# Fitting a helical minibinder to a Fic/DOC family protein

The site on this Fic/DOC family protein from Methanomethylovorans poses a problem of mixed chemistry. Aliphatic and aromatic side chains lie among charged groups and backbone atoms, spread over loops and helices. A binder must cover the greasy parts without stranding polar groups away from water.

Target sequence: MYIVTADNIKDIHDEVIANSGGSPGVLIIGTLEHISFECNRKQRAFVKAAVALHGVVTMHPFFDGNKRTGLAIAYVILRSHGYELQAEEEDIIDFLLQVACYKVDLKGVEEWFRKSTVRA

Starting 93-residue minibinder: SKLSEETKEIVAKALKKAEDSLEIAGYAIEIAKKKGEDSSEIESIKAKLKEQMEKLIENVKSEEAKTGEEEIIGLIIELLKLVLELLEKIANQ

The two are predicted to dock like this:
């Protein structure tokens, strides 16, 4: 996924909710549009994925499933650029909570992807 | 929903705080169970918080005239009281 649209993020959220449960729906569409716009200003895979993950997790554009969606969209971006995320489930959960609590900024997310991915 | 963008942003912040607190509670419950400690109070507050989140979400999605900004703000306040109660209980575990 080289071009990130609000509809792409929404479709990924629909799949996340369908597969793992939670309340569906977009709370703030303008936030999705903002995240999409900021993502498309970045060309490097790790920066683009970091903007998507950090934006969705911290801005909460959906009623539910924002952490799962942020991870899912970042995974899709990384995969389309030839990277595979390799991290233990507990490390991923802890990382997402740290992002949500503002313990990890955009540069920190980019660095975490660099340490946690391999070329596929 | 008939809610302003400003109110939707407040809802988003409240739901995010509740979700984060539920996840912290999940860890606290898991740790307590591994130690053989009682986690039932945390579990009870966690369940009430989930229920209040669903109530807030349902009311934000509603198009009925009764679901106005004043009512949504009240639901947010009740949600945040449960967040504080949950986090206080976890801190004392």
């Amino acid at each position: 996924m080289y071009i990130v649209t609000a509809d792409n993020i929404k479709d990924i959220h629909d799949e996340v909710i369908a597969n793992s449960g939670g309340s569906p729906g977009v709370l703030i569409i303008g936030t999705l549009e903002h995240i999409s716009f900021e993502c498309n200003r970045k060309q490097r895979a790790f920066v683009k994925a970091a903007v998507a993950l950090h934006g969705v997790v911290t801005m909460h554009p959906f009623f539910d499933g924002n952490k799962r969606t942020g991870l899912a969209i970042a995974y899709v971006i990384l995969r389309s650029h030839g990277y595979e995320l390799q991290a233990e489930e507990e490390d991923i959960i802890d990382f997402l909570l740290q992002v949500a609590c503002y313990k990890v900024d955009l540069k920190g997310v980019e660095e975490w992807f660099r340490k946690s991915t391999v070329r596929a | 929903s008939k809610l302003s963008e400003e109110t939707k942003e407040i809802v988003a912040k409240a739901l995010k705080k509740a979700e984060d607190s539920l996840e912290i509670a999940g860890y606290a419950i898991e740790i307590a169970k591994k130690k053989g400690e009682d986690s039932s109070e945390i579990e009870s507050i966690k369940a009430k918080l989930k229920e209040q989140m669903e109530k807030l979400i349902e009311n934000v999605k509603s198009e009925e005239a009764k679901t106005g900004e004043e009512e949504i703000i009240g639901l947010i306040i009740e949600l945040l009281k449960l967040v504080l109660e949950l986090l206080e209980k976890i801190a004392n575990q």

All structures and effects on binding described here were computed, and none was measured. Each round made substitutions in the template, meaning the best binder up to that point, and was judged against it.

## The polar face of helix 1

Round 1 combined E19A and E23D in helix 1 with I57V in helix 2, for a large predicted loss. In the template, E19 hydrogen-bonded to target H60, E23 formed a salt bridge with target K67, and I57 rested against target S23 and F63. Alanine cannot make that hydrogen bond, and the other two substitutions shorten their side chains. The variant could not be placed reliably, so the cause remained open.

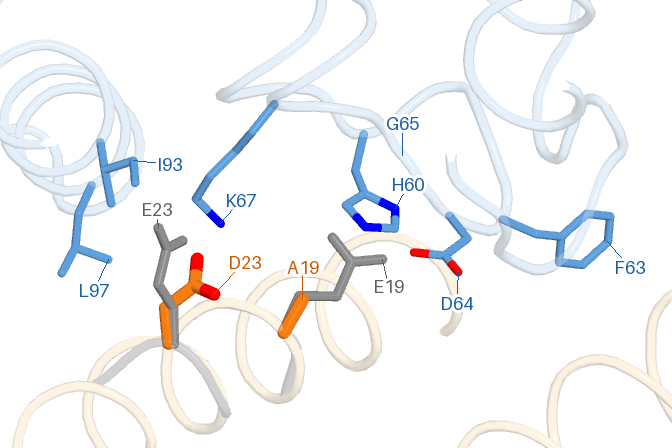
E23D and E19A are overlaid on the template's pose near target H60, D64 and K67, with old side chains gray, new ones orange and target residues blue. Only one of the repeated predictions is pictured each time, with dashes for its possible hydrogen bonds; some don't hold up in repeat predictions, and the text doesn't count them.

In round 2, K16E and I57K were predicted to weaken binding. K16, in helix 1, had lain against target T58, H60, A100 and Y102, donating a hydrogen bond to the A100 backbone. Glutamate cannot act as that donor, and lysine at 57 would bring charge to an aromatic contact. Both explanations are tentative, since no dependable pose emerged.

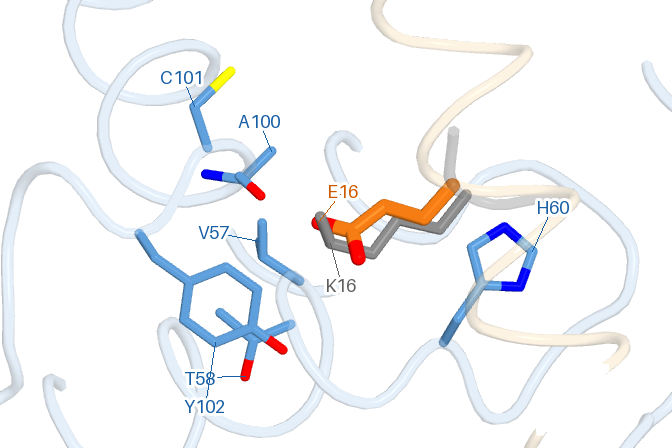
K16E is shown with target T58, H60, A100 and Y102.

## The helical patch and the binder's periphery

Round 3 introduced D20I in helix 1 and K61Q in helix 2, and predicted affinity increased greatly. D20 had paired with target K67 and touched L97. Isoleucine gave up the salt bridge but covered target L97, A100 and C101, a largely nonpolar patch. Q61 kept the lysine's hydrogen bond to the target P24 backbone and its contact with F63. Meanwhile, binder K16 traded packing on target T58 and A100 for a hydrogen bond to the T58 backbone.

Better hydrophobic coverage is the likeliest explanation, although neither substitution was tested alone. This variant became the template.

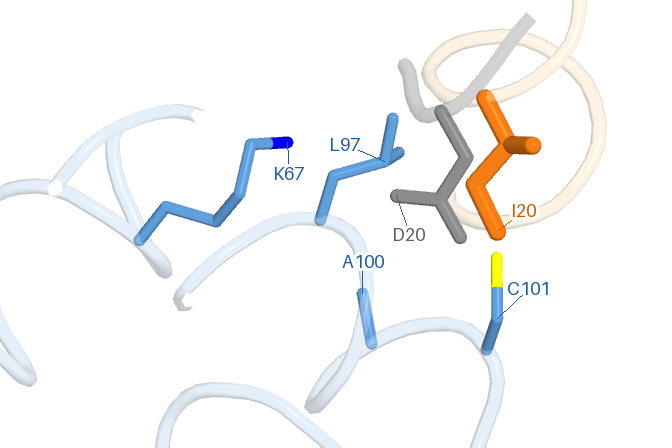
D20I is shown with target K67, L97, A100 and C101.

Round 4, with I31K in helix 1 and L84V in helix 3, left predicted affinity about level. Neither position made lasting contact with the target, before or after. Binder K16 regained its packing on target T58 without evident benefit, and the template was kept.

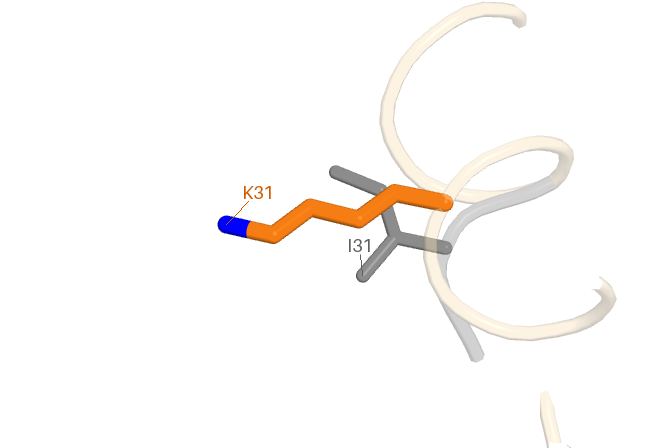
I31K is shown with no target residue near enough to draw.

## Around the target's histidine and phenylalanine

Round 5 brought K8R and E19K in helix 1 and V60I in helix 2, and was far inferior by the score. K8 had lain on target L27 and I28, and V60 on target F63. Both replacements add bulk. Lysine at 19 could relieve the like-charge approach to target D64, but it cannot accept a hydrogen bond from H60. The binding mode was too uncertain to separate these effects.

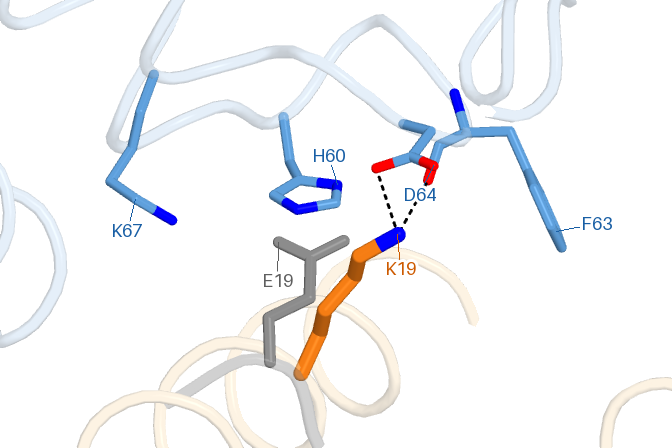
E19K is shown with target H60, F63, D64 and K67.

The round 6 variant, carrying E5K, E19L and Q61M, was predicted to bind much more weakly. E5, early in helix 1, had only grazed target I28. The other two substitutions put nonpolar side chains where the template had hydrogen-bonded to target H60 and the P24 backbone. Losing those bonds is a plausible cause, though no trustworthy pose supported it.

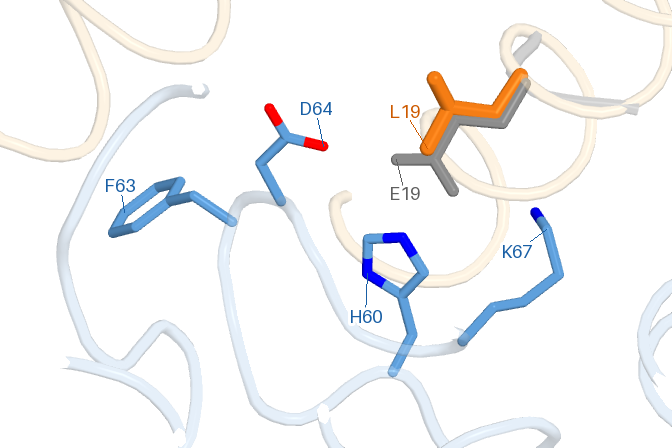
E19L is superimposed on the template's pose beside target H60, F63, D64 and K67.

For round 7, E5D, L15K and E19D in helix 1 gave a large predicted loss, again without a settled pose. L15 had nestled against target H60 and F63, where a lysine's charge could be costly to bury. Aspartate at 19 keeps the acid but may fall short of H60, while E5D shortened a marginal contact.

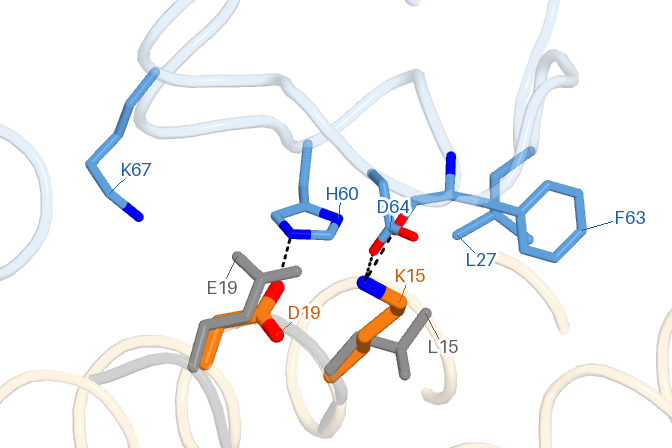
E19D and L15K are shown with target L27, H60, F63, D64 and K67.

Round 8 paired Y27F in helix 1 with I57T, and predicted affinity fell sharply. Y27 had only brushed target I93 and L97, and phenylalanine removes just its hydroxyl. Threonine at 57 offers target F63 a smaller, more polar surface, making it the stronger suspect, but the complex could not be modelled with confidence.

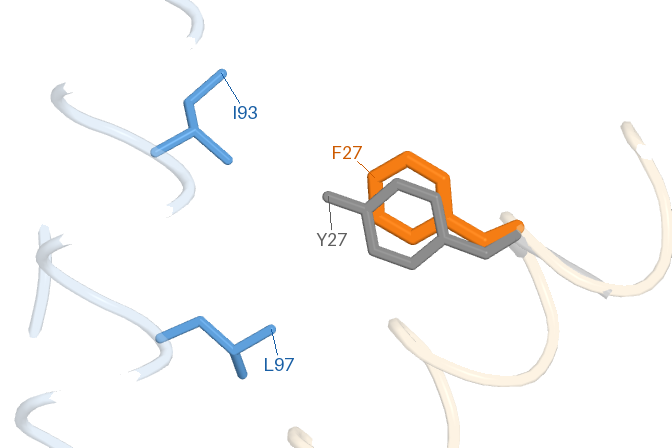
Y27F is overlaid on the template's pose next to target I93 and L97.

## The charged pair and the flanking loops

K8Q and E23S, in round 9, were expected to hurt binding. Q8 still touched target I28 but lost L27. S23 in the binder replaced the salt bridge to target K67 with a neutral hydrogen bond and no longer reached L97. Reduced packing and weaker electrostatic attraction may both have contributed.

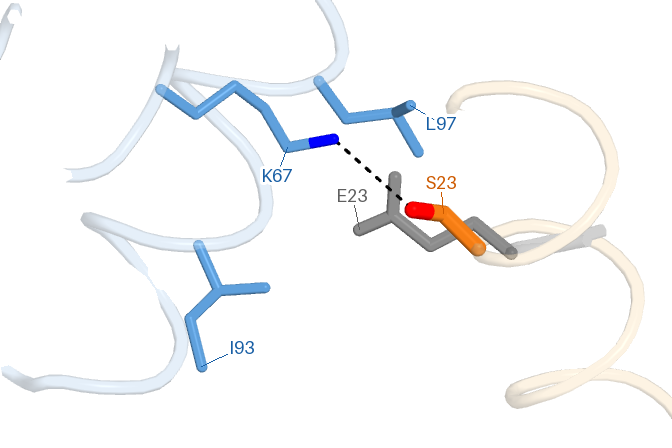
E23S is shown with target K67, I93 and L97.

Round 10 placed I45T, M53K and V60A in helix 2, yielding a predicted gain. M53 had made no persistent target contact, whereas K53 formed a salt bridge with target D64. A60 still touched target F63 despite its smaller size, and position 45 stayed clear of the interface. The new charge pair offers a reasonable explanation, though its share was not isolated. All three substitutions entered the template.

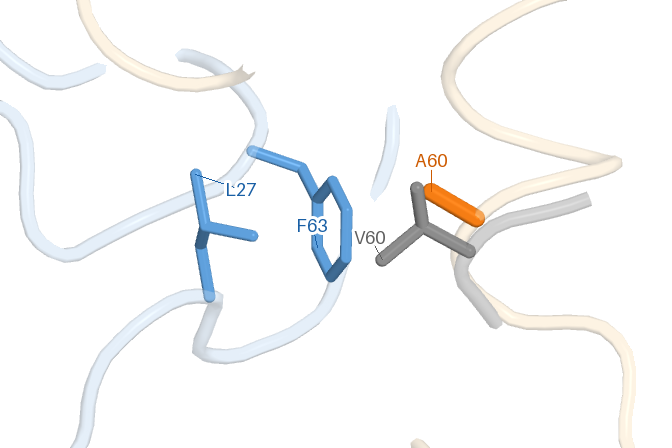
V60A is shown with target L27 and F63.

With A12R and E23K in helix 1, round 11 was far inferior by the score. A12 had sat against target H60, where arginine may not fit. Lysine at 23 would turn attraction to target K67 into repulsion. Either could explain why no credible pose was found.

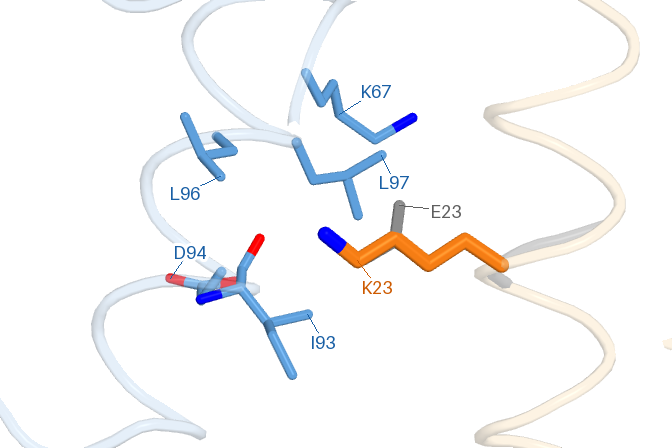
E23K is laid onto the template's pose near target K67, D94 and L97.

Round 12 revisited K16E and I57K on the newer template, and predicted affinity decreased steeply. This time the contacts could be read. E16 still touched target H60 but lost the hydrogen bonds to the T58 and A100 backbone. K57 kept its packing, hydrogen-bonded to target S23 and formed a salt bridge with D64.

Elsewhere, binder E54 came close to the like-charged target D64, and binder K8, L15 and I20 lost contact with target L27, F63 and L97, respectively. The new polar bonds apparently could not offset this broader loosening.

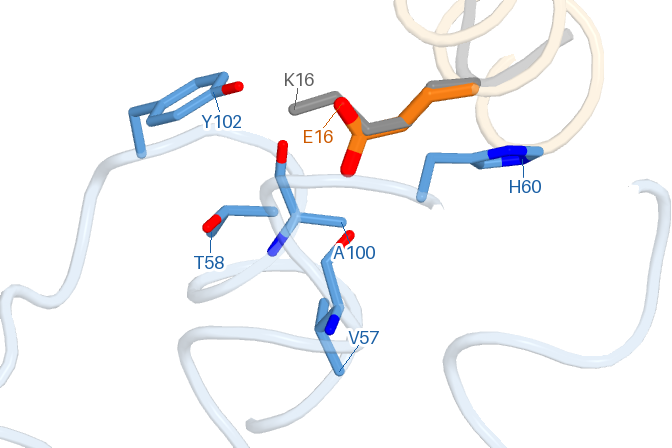
K16E is shown with target V57, T58, H60, A100 and Y102.

Round 13 joined I57K with Q61T, and the variant was predicted to bind far more weakly. Both helix 2 positions had covered target F63, and threonine may be too short to preserve the glutamine's bond to the P24 backbone. With the pose unresolved, this remained an inference.

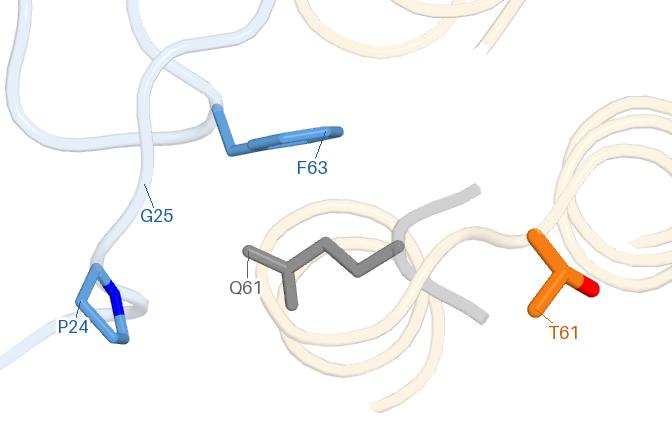
Q61T is superimposed on the template's pose beside target P24, G25 and F63.

## Along the length of helix 1

In round 14, E9Q and E23D were expected to help binding. E9 had made only glancing contact with target I28, while neutral Q9 settled against it. D23 lost contact with target L97 but retained the K67 salt bridge. Removing charge beside a hydrophobic residue may have helped, as may bridging through a less flexible side chain.

Both substitutions were carried forward. The result also suggests that E23D was not the main liability in round 1, although the template differed.

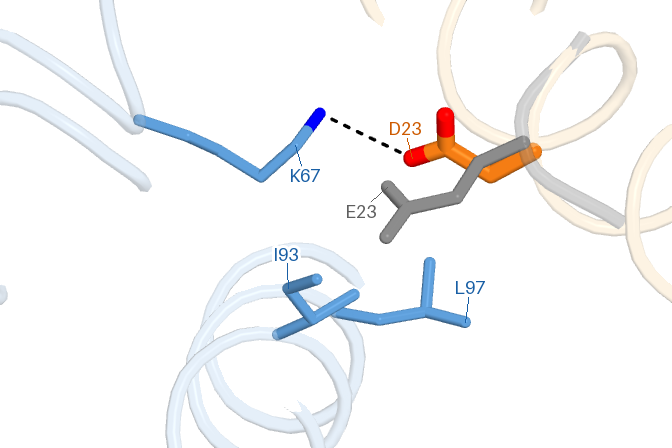
E23D is shown with target K67, I93 and L97.

Round 15 reversed two charges, through E30K in helix 1 and E69K in helix 3, with essentially no predicted change. Neither position engaged the target consistently in either form, and the template stood.

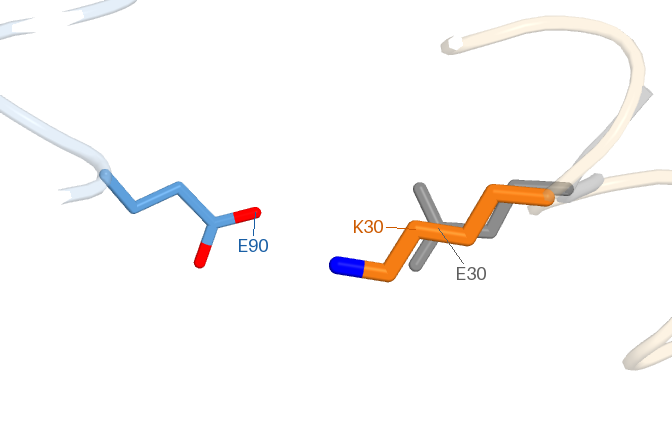
E30K is shown with target E90.

D23I and Q61E, in round 16, produced a large predicted loss and no convincing pose. Isoleucine cannot pair with target K67. Glutamate lacks the amide donor with which Q61 probably bound the target P24 carbonyl. Each substitution thus threatened a polar contact.

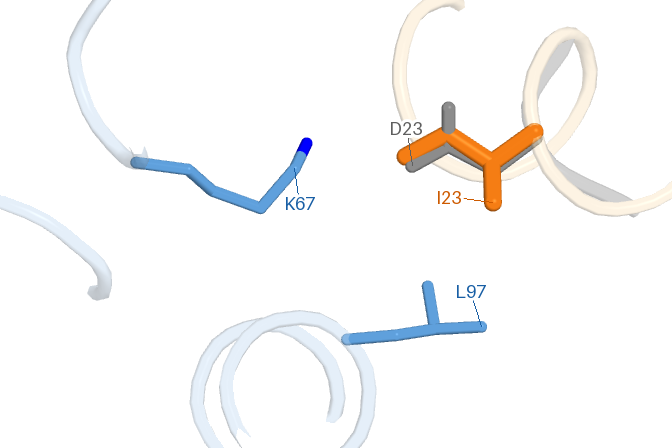
D23I is overlaid on the template's pose near target K67 and L97.

## The whole interface

The best design came from round 14 and carried E9Q, D20I, E23D, I45T, M53K, V60A and K61Q. It was far superior to the start by the score, with a confidently predicted interface.

Final binder sequence: SKLSEETKQIVAKALKKAEISLDIAGYAIEIAKKKGEDSSEIESTKAKLKEQKEKLIENAQSEEAKTGEEEIIGLIIELLKLVLELLEKIANQ

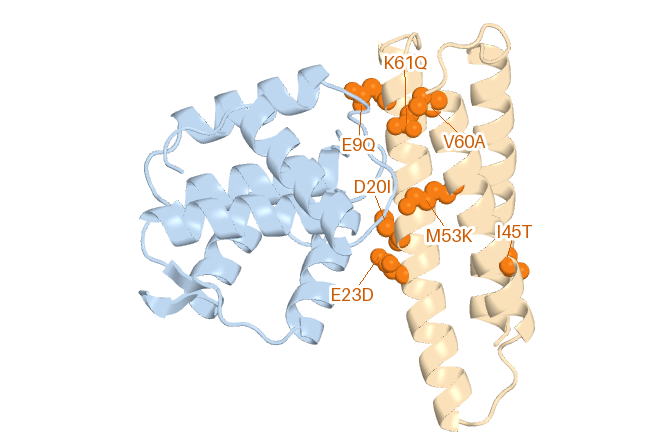
The final complex shows the target in pale blue and the binder in pale orange, with side chains that differ from the start as orange spheres.

## What the predictions favor

The predictions favor hydrophobic coverage bordered by matched polar contacts. Binder position 20 suits an aliphatic side chain over target L97, A100 and C101. Binder L15, I57 and a small residue at 60 cover target F63, with A12 beside target H60. Binder K8, Q9 and V11 cover the target's L27 and I28 loop.

Around these, the favored binder has an acid at 23 for target K67 and a lysine at 53 for target D64. It also has hydrogen-bond donors for the target backbone: lysine at 16 for T58 and A100, and glutamine at 61 for P24. Binder E19 looks worth keeping for target H60 despite the nearby D64, since every variant that replaced it suffered a large predicted loss.

The predictions argue against acids at binder positions 16 and 61, loss of the acid at 23, charge at 15, bulk at 12, and smaller or charged residues at 57. Because substitutions always came in groups, these preferences are inferred, and the strongest rest on repeated outcomes that agree with the modelled contacts.